# Designing a nanobody against a bacterial tail assembly chaperone

Target, a bacterial tail assembly chaperone: MCESLGTEPLESEIPVDYEDLPVDAQEALQIYNKLRDEWDGFNGVYLGKNYAGILDIFTILDVPVEDRRTLFDLINMIDRHRMKALAEEREARKSQK

Starting nanobody, numbered sequentially: EVQLVESGGGLVQAGGSLRLSCAASGFTSRSYIGTWYRQAPGKEREWVAAIDSDGDQLYADSVKGRFTISRDNSKNTVYLQMNSLKPEDTAVYYCNVMLIKGGSTFEFYWGQGTQVTVSS

Computed backbone of the complex, before any changes:
């Protein structure tokens, strides 16, 4: 498997300056990292996070109900951001042929 | 090196408007999330609004309908239009960008902040 070239288990690396983020952003990243990655049939296309079980995660972590919508939306934005970043890297690699 | 330069803060009366700008430089990726945070005296820094590379926007409940985040990718600049300002909006406002390097490493960069003071 392509473990050394930006594949598994890369989504969980600790961000630079993570401790400077507000608690809500830190919590969003922690929950994001608990979700499973989805990949398309070994062709190397990242499909984002699997959201199954996210409600259970919110419950286990005692996330107040009123905060869950905001955390979900932030997590989803991060997820889409990573999908776009991986697509950008793939396009850049093709241009180097 | 990545640099964020914030501007547009100041003193304004309640009900007034301000527009903050965050000019970013030192990177070439268009795939970043631009975010505004704020910190009032004696409080933790809190999230205000975020915008991704497609222009999708998220807002904290306390600013929905009053603040608008936007971006100009050709200038690598993120804006925060603040309308109907209230004294509780008084804070230092910080710009942040979240980048991903090498497809997997999140990096966060901060501006130095710009003061917004709303008088009653």

All structures and binding outcomes here are computed predictions, not measurements.

## Trial 1

Q: What does S31N+A50V do to the starting nanobody?

A: It is predicted to bind more tightly and becomes the baseline. In CDR1, N31 loses serine's hydrogen bond to target E88 but bonds to H81 through its side chain. In CDR2, the larger V50 rests against target M77, which alanine only grazes. Either mutation could be responsible.

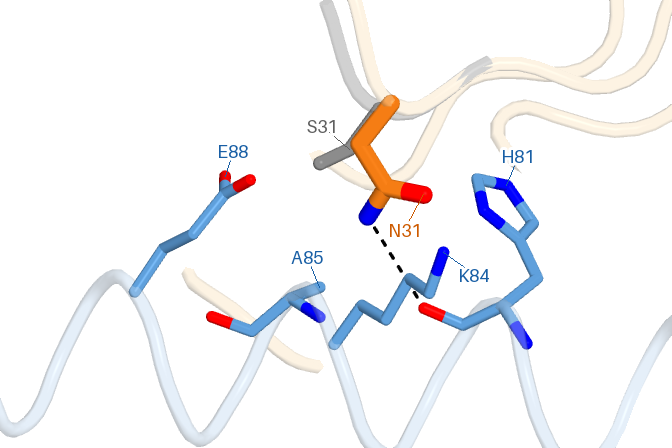
S31N beside target H81, K84 and E88, with the old side chain gray, the new orange and target residues blue. Only one of the repeated predictions is pictured each time, with dashes for its possible hydrogen bonds; only those that persist from model to model count as bonds in the text.

## Trial 2

Q: How does N31T+Q57Y+F108L compare?

A: It roughly ties in silico, so the baseline stays. T31 exchanges hydrogen bonds to target H81 for bonding to E88, while Y57 remains peripheral. In CDR3, L108 keeps target P15 and L21 but swaps L29 for D17.

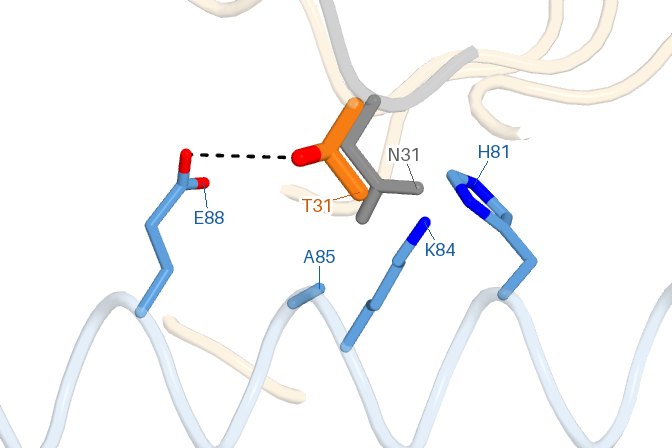
N31T near target H81, K84, A85 and E88.

## Trial 3

Q: What follows from N31T+D52R?

A: The pair underperforms badly in silico. R52 replaces a salt bridge to target R80 with a nearby positive charge, and binder D54 loses its bridge to K84. Repulsion is a plausible cause, though D52R is not tested alone.

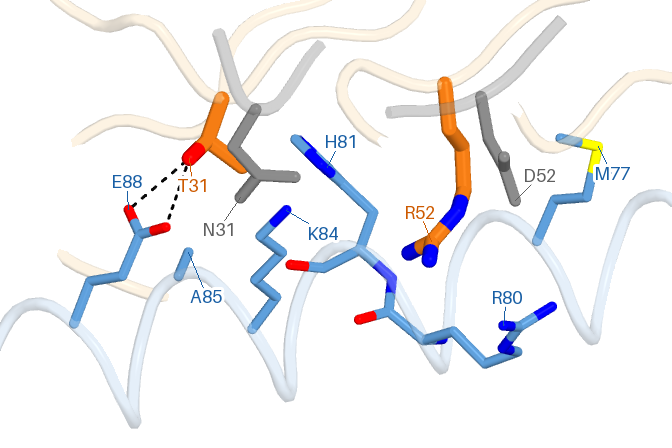
N31T+D52R with target M77, R80, H81 and E88.

## Trial 4

Q: How does N31K+D52W+M98V fare?

A: Predicted binding is far weaker. The mutations replace the acid facing target R80 and side chains touching target H81. The variant cannot be placed reliably, so its contacts are unknown.

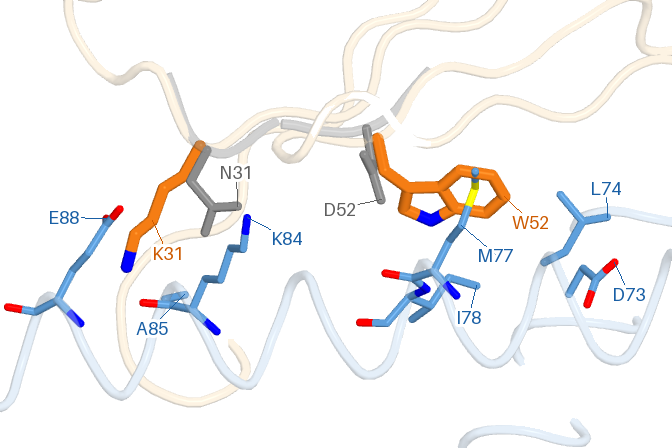
N31K+D52W overlaid on the baseline pose, near target M77, I78 and K84.

## Trial 5

Q: What happens with S53G+G103A+F108L?

A: It outperforms the baseline in silico, and all three mutations carry forward. G53 gives up a hydrogen bond to target K84 and bonds to H81 through its backbone. CDR3 position 103, previously loosely engaged, gains backbone hydrogen bonds to target E11 and E89. L108 leaves target L29 for D17 and Y18, while binder M98 picks up L29. No single mutation can be credited.

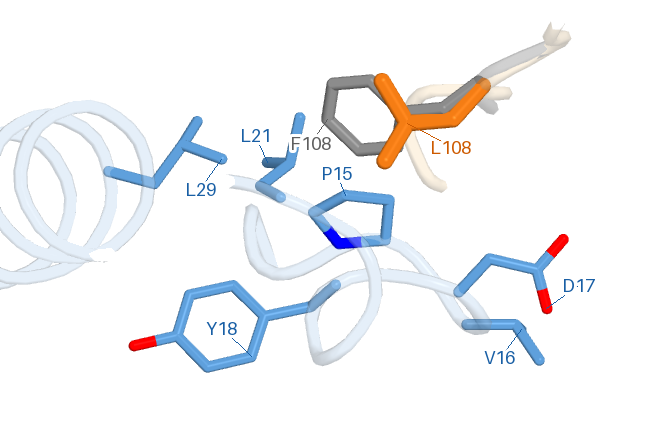
F108L among target P15, D17, Y18, L21 and L29.

## Trial 6

Q: Where does D56E+A103V+L108I land?

A: Far below the baseline in silico. E56 loses the salt bridge to target R80, V103 loses the bonds to target E11 and E89, and I108 only brushes target P15. Even conservative mutations change reach or branching, which may spoil the fit.

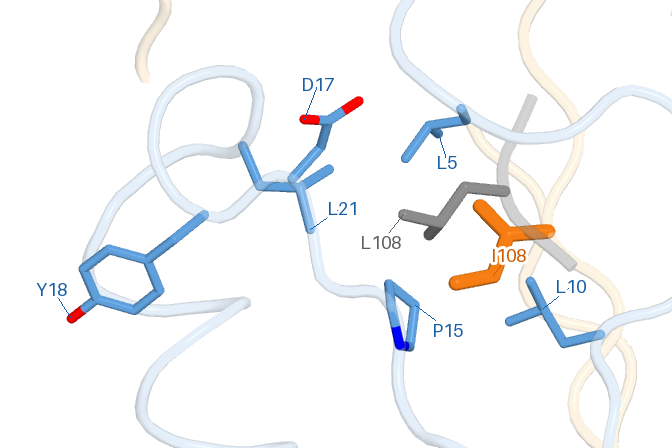
L108I near target P15, D17, Y18 and L21.

## Trial 7

Q: What is the effect of G53M+L58V+F106Y?

A: The variant is predicted to bind much more weakly. In the baseline, L58 lies against target L74 and M77, and F106 against target L29, Y32 and I78. These hydrophobic contacts may suffer, but there is no dependable pose to check.

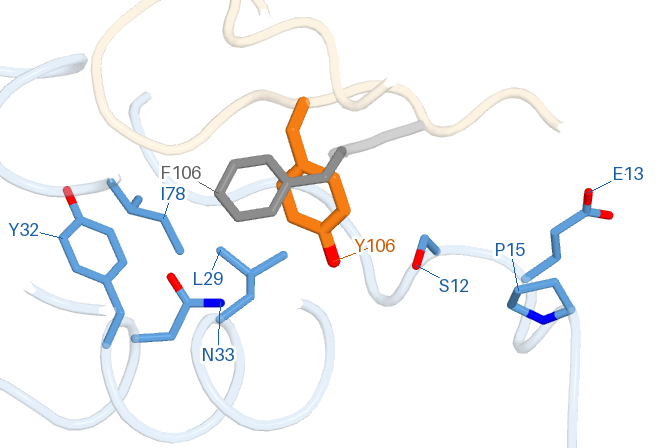
F106Y beside target E13, L29, Y32 and I78.

## Trial 8

Q: And L58E+I100F+F106Q?

A: It underperforms heavily in silico, and its placement is uncertain. Polar residues at binder positions 58 and 106 may suit their largely hydrophobic partners poorly, while F100 could crowd target I78, H81 and R82.

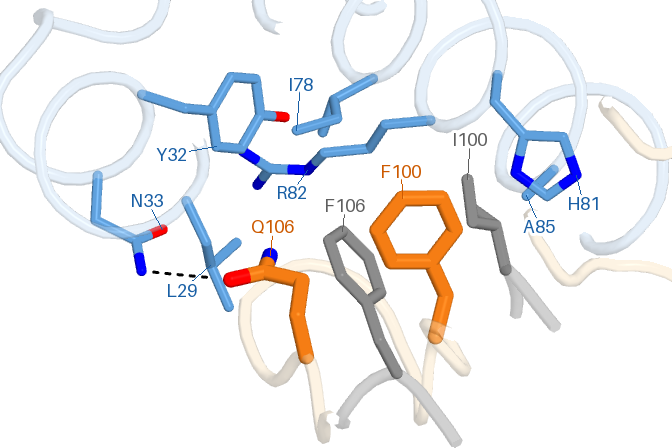
I100F+F106Q with target Y32, I78, H81 and R82.

## Trial 9

Q: What does G102T do alone?

A: Predicted binding weakens. Threonine touches target A85, L86 and E89, but glycine's backbone hydrogen bond to target R82 disappears, as does binder F106's contact with R82. The added surface apparently fails to repay those losses.

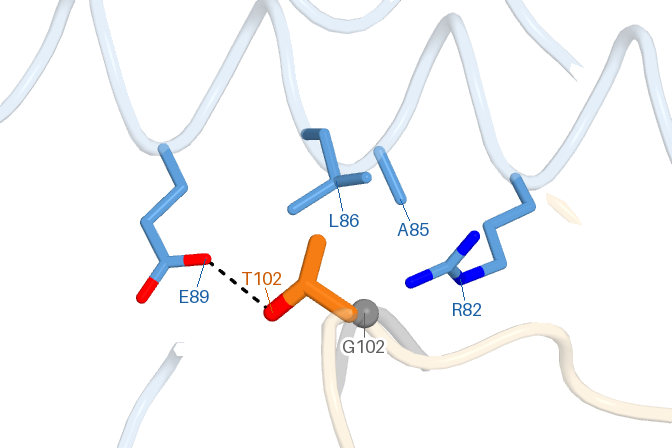
G102T near target R82, A85, L86 and E89.

## Trial 10

Q: What does A103T do alone?

A: It is predicted to bind more tightly and joins the baseline. T103 retains the backbone bonds to target E11 and E89, and its hydroxyl also bonds to E89. Binder K101 gains a backbone bond to target R82. Offering the acid a donor without losing existing bonds probably explains the gain.

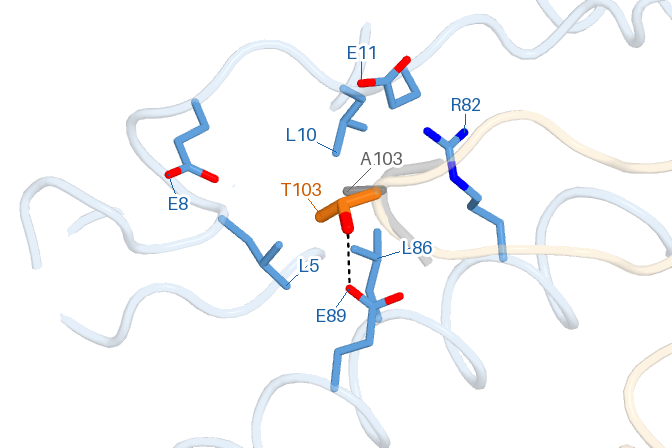
A103T beside target E11, R82 and E89.

## Trial 11

Q: How does D54E+Q57E+F106W perform?

A: It falls far behind in silico. E54 keeps the salt bridge to target K84 but loses R80, and E57 has no lasting partner. W106 trades target E13 and R82 for H81. The costs cannot be separated.

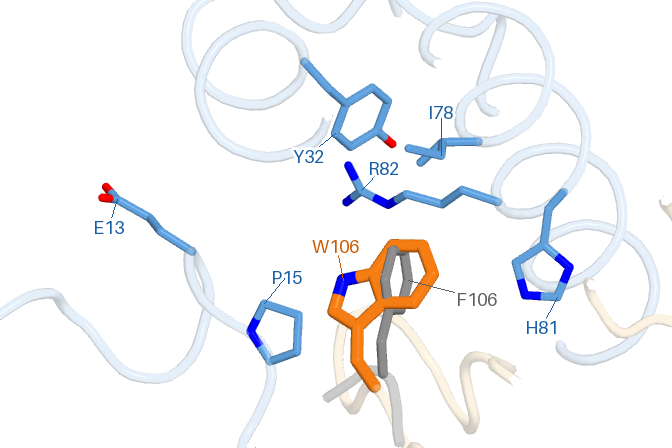
F106W among target P15, Y32, I78, H81 and R82.

## Trial 12

Q: What comes of D52E+G102A?

A: Much weaker binding is predicted. The longer E52 pairs with target K84 instead of R80, and binder D54 also loses R80. A102 touches target L86 but forfeits backbone bonds to R82 and E89. Either disruption could matter.

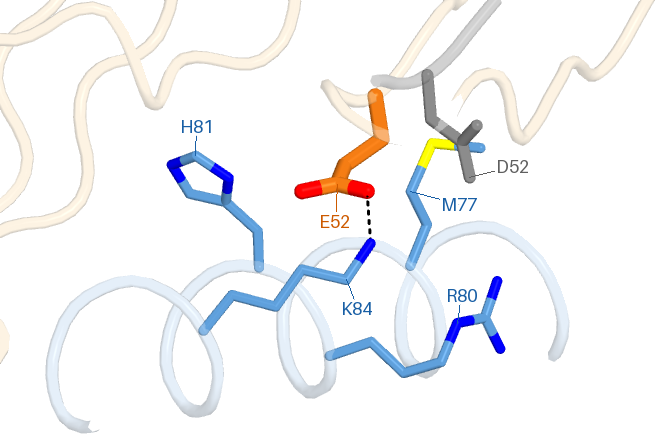
D52E with target M77, R80, H81 and K84.

## Trial 13

Q: How does G53E compare?

A: It underperforms by a wide margin in silico. Glutamate hydrogen-bonds to target H81 in place of glycine's backbone and touches K84, while binder D52 loses contact with H81 and K101 its bond to target R82. A long side chain here may shift the binder, though the contacts do not clearly explain so large a drop.

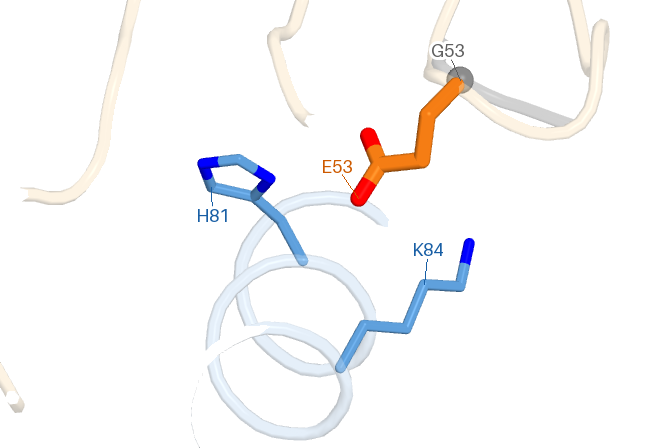
G53E beside target H81 and K84.

## Trial 14

Q: What results from D54I+T103I+F106V?

A: Modelled binding is far weaker. Uncharged I54 cannot form salt bridges with target R80 and K84. I103 meets target L10 and L86 but loses the bonds to E11 and E89. The small V106 keeps only target P15 from phenylalanine's broad footprint.

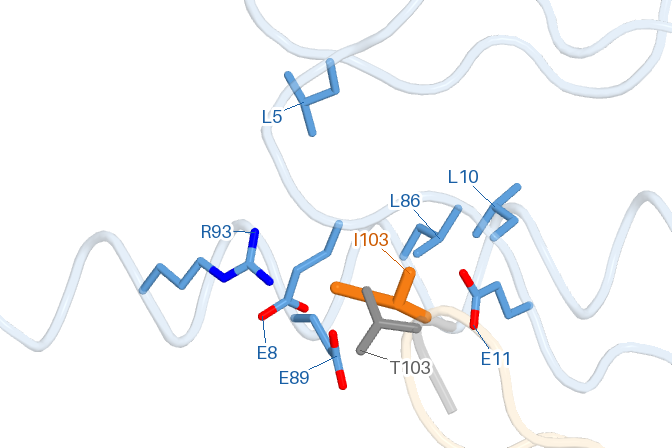
T103I near target L10, E11, L86 and E89.

## Trial 15

Q: How does D52N+D54E+L108P turn out?

A: It greatly underperforms in silico. Neutral N52 bonds to the backbone of target M77 but loses the R80 salt bridge. E54 bridges only to target R80, and P108 lets go of target P15, D17 and L21.

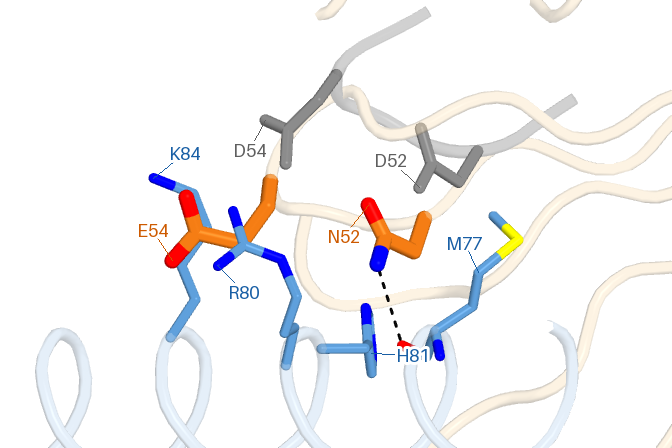
D52N+D54E with target M77, R80, H81 and K84.

## Trial 16

Q: What about L108W?

A: It is predicted to bind far more weakly. Tryptophan keeps target P15 and L21 and exchanges D17 for Y18. Over in CDR2, G53 loses its bond to target H81 and D54 its bridge to target R80, suggesting that the bulky ring displaces the binder.

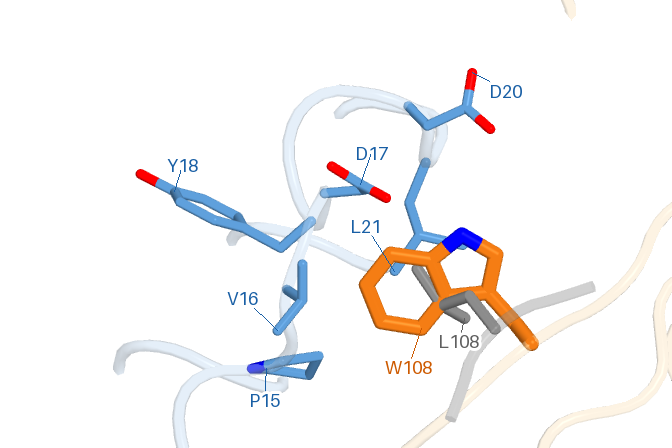
L108W among target P15, D17, Y18 and L21.

## The final design and what the target wants

The best design comes from trial 10. It carries S31N+A50V+S53G+G103T+F108L and far outperforms the start in silico, with a confidently modelled interface.

Final sequence: EVQLVESGGGLVQAGGSLRLSCAASGFTSRNYIGTWYRQAPGKEREWVAVIDGDGDQLYADSVKGRFTISRDNSKNTVYLQMNSLKPEDTAVYYCNVMLIKGTSTFELYWGQGTQVTVSS

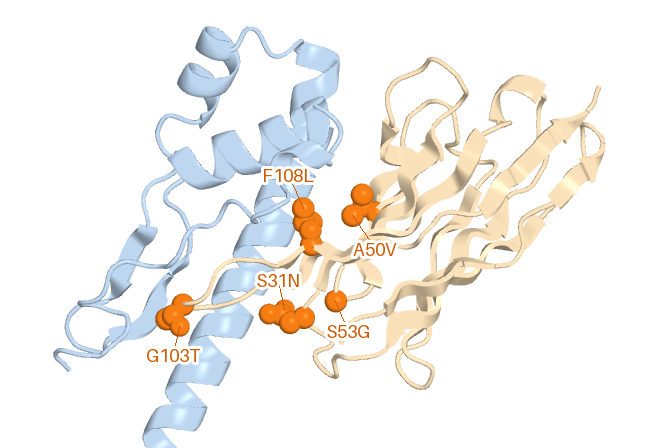
The final complex, with the target pale blue, the binder pale orange and side chains that differ from the start as orange spheres.

In CDR2, the predictions favor aspartates at 52, 54 and 56 facing the basic patch of target R80 and K84, with glycine at 53 beside target H81. Variants that lengthen, neutralize or reverse these acids all underperform, though each also carries other mutations.

In CDR3, they favor glycine at 102, whose backbone bonds to target R82 and E89, and threonine at 103, which engages target E11 and offers E89 a hydroxyl. Hydrophobic side chains complete the modelled interface: binder L58 against target L74 and M77, F106 against P15, Y32 and I78, and L108 against P15 and L21, supported by binder I33, M98, I100 and framework aromatics.

The clearest predicted penalties, each isolated by a single mutation, are glutamate at 53, threonine at 102 and tryptophan at 108. At these binder positions, the predictions favor preserving existing hydrogen bonds and salt bridges over adding bulk.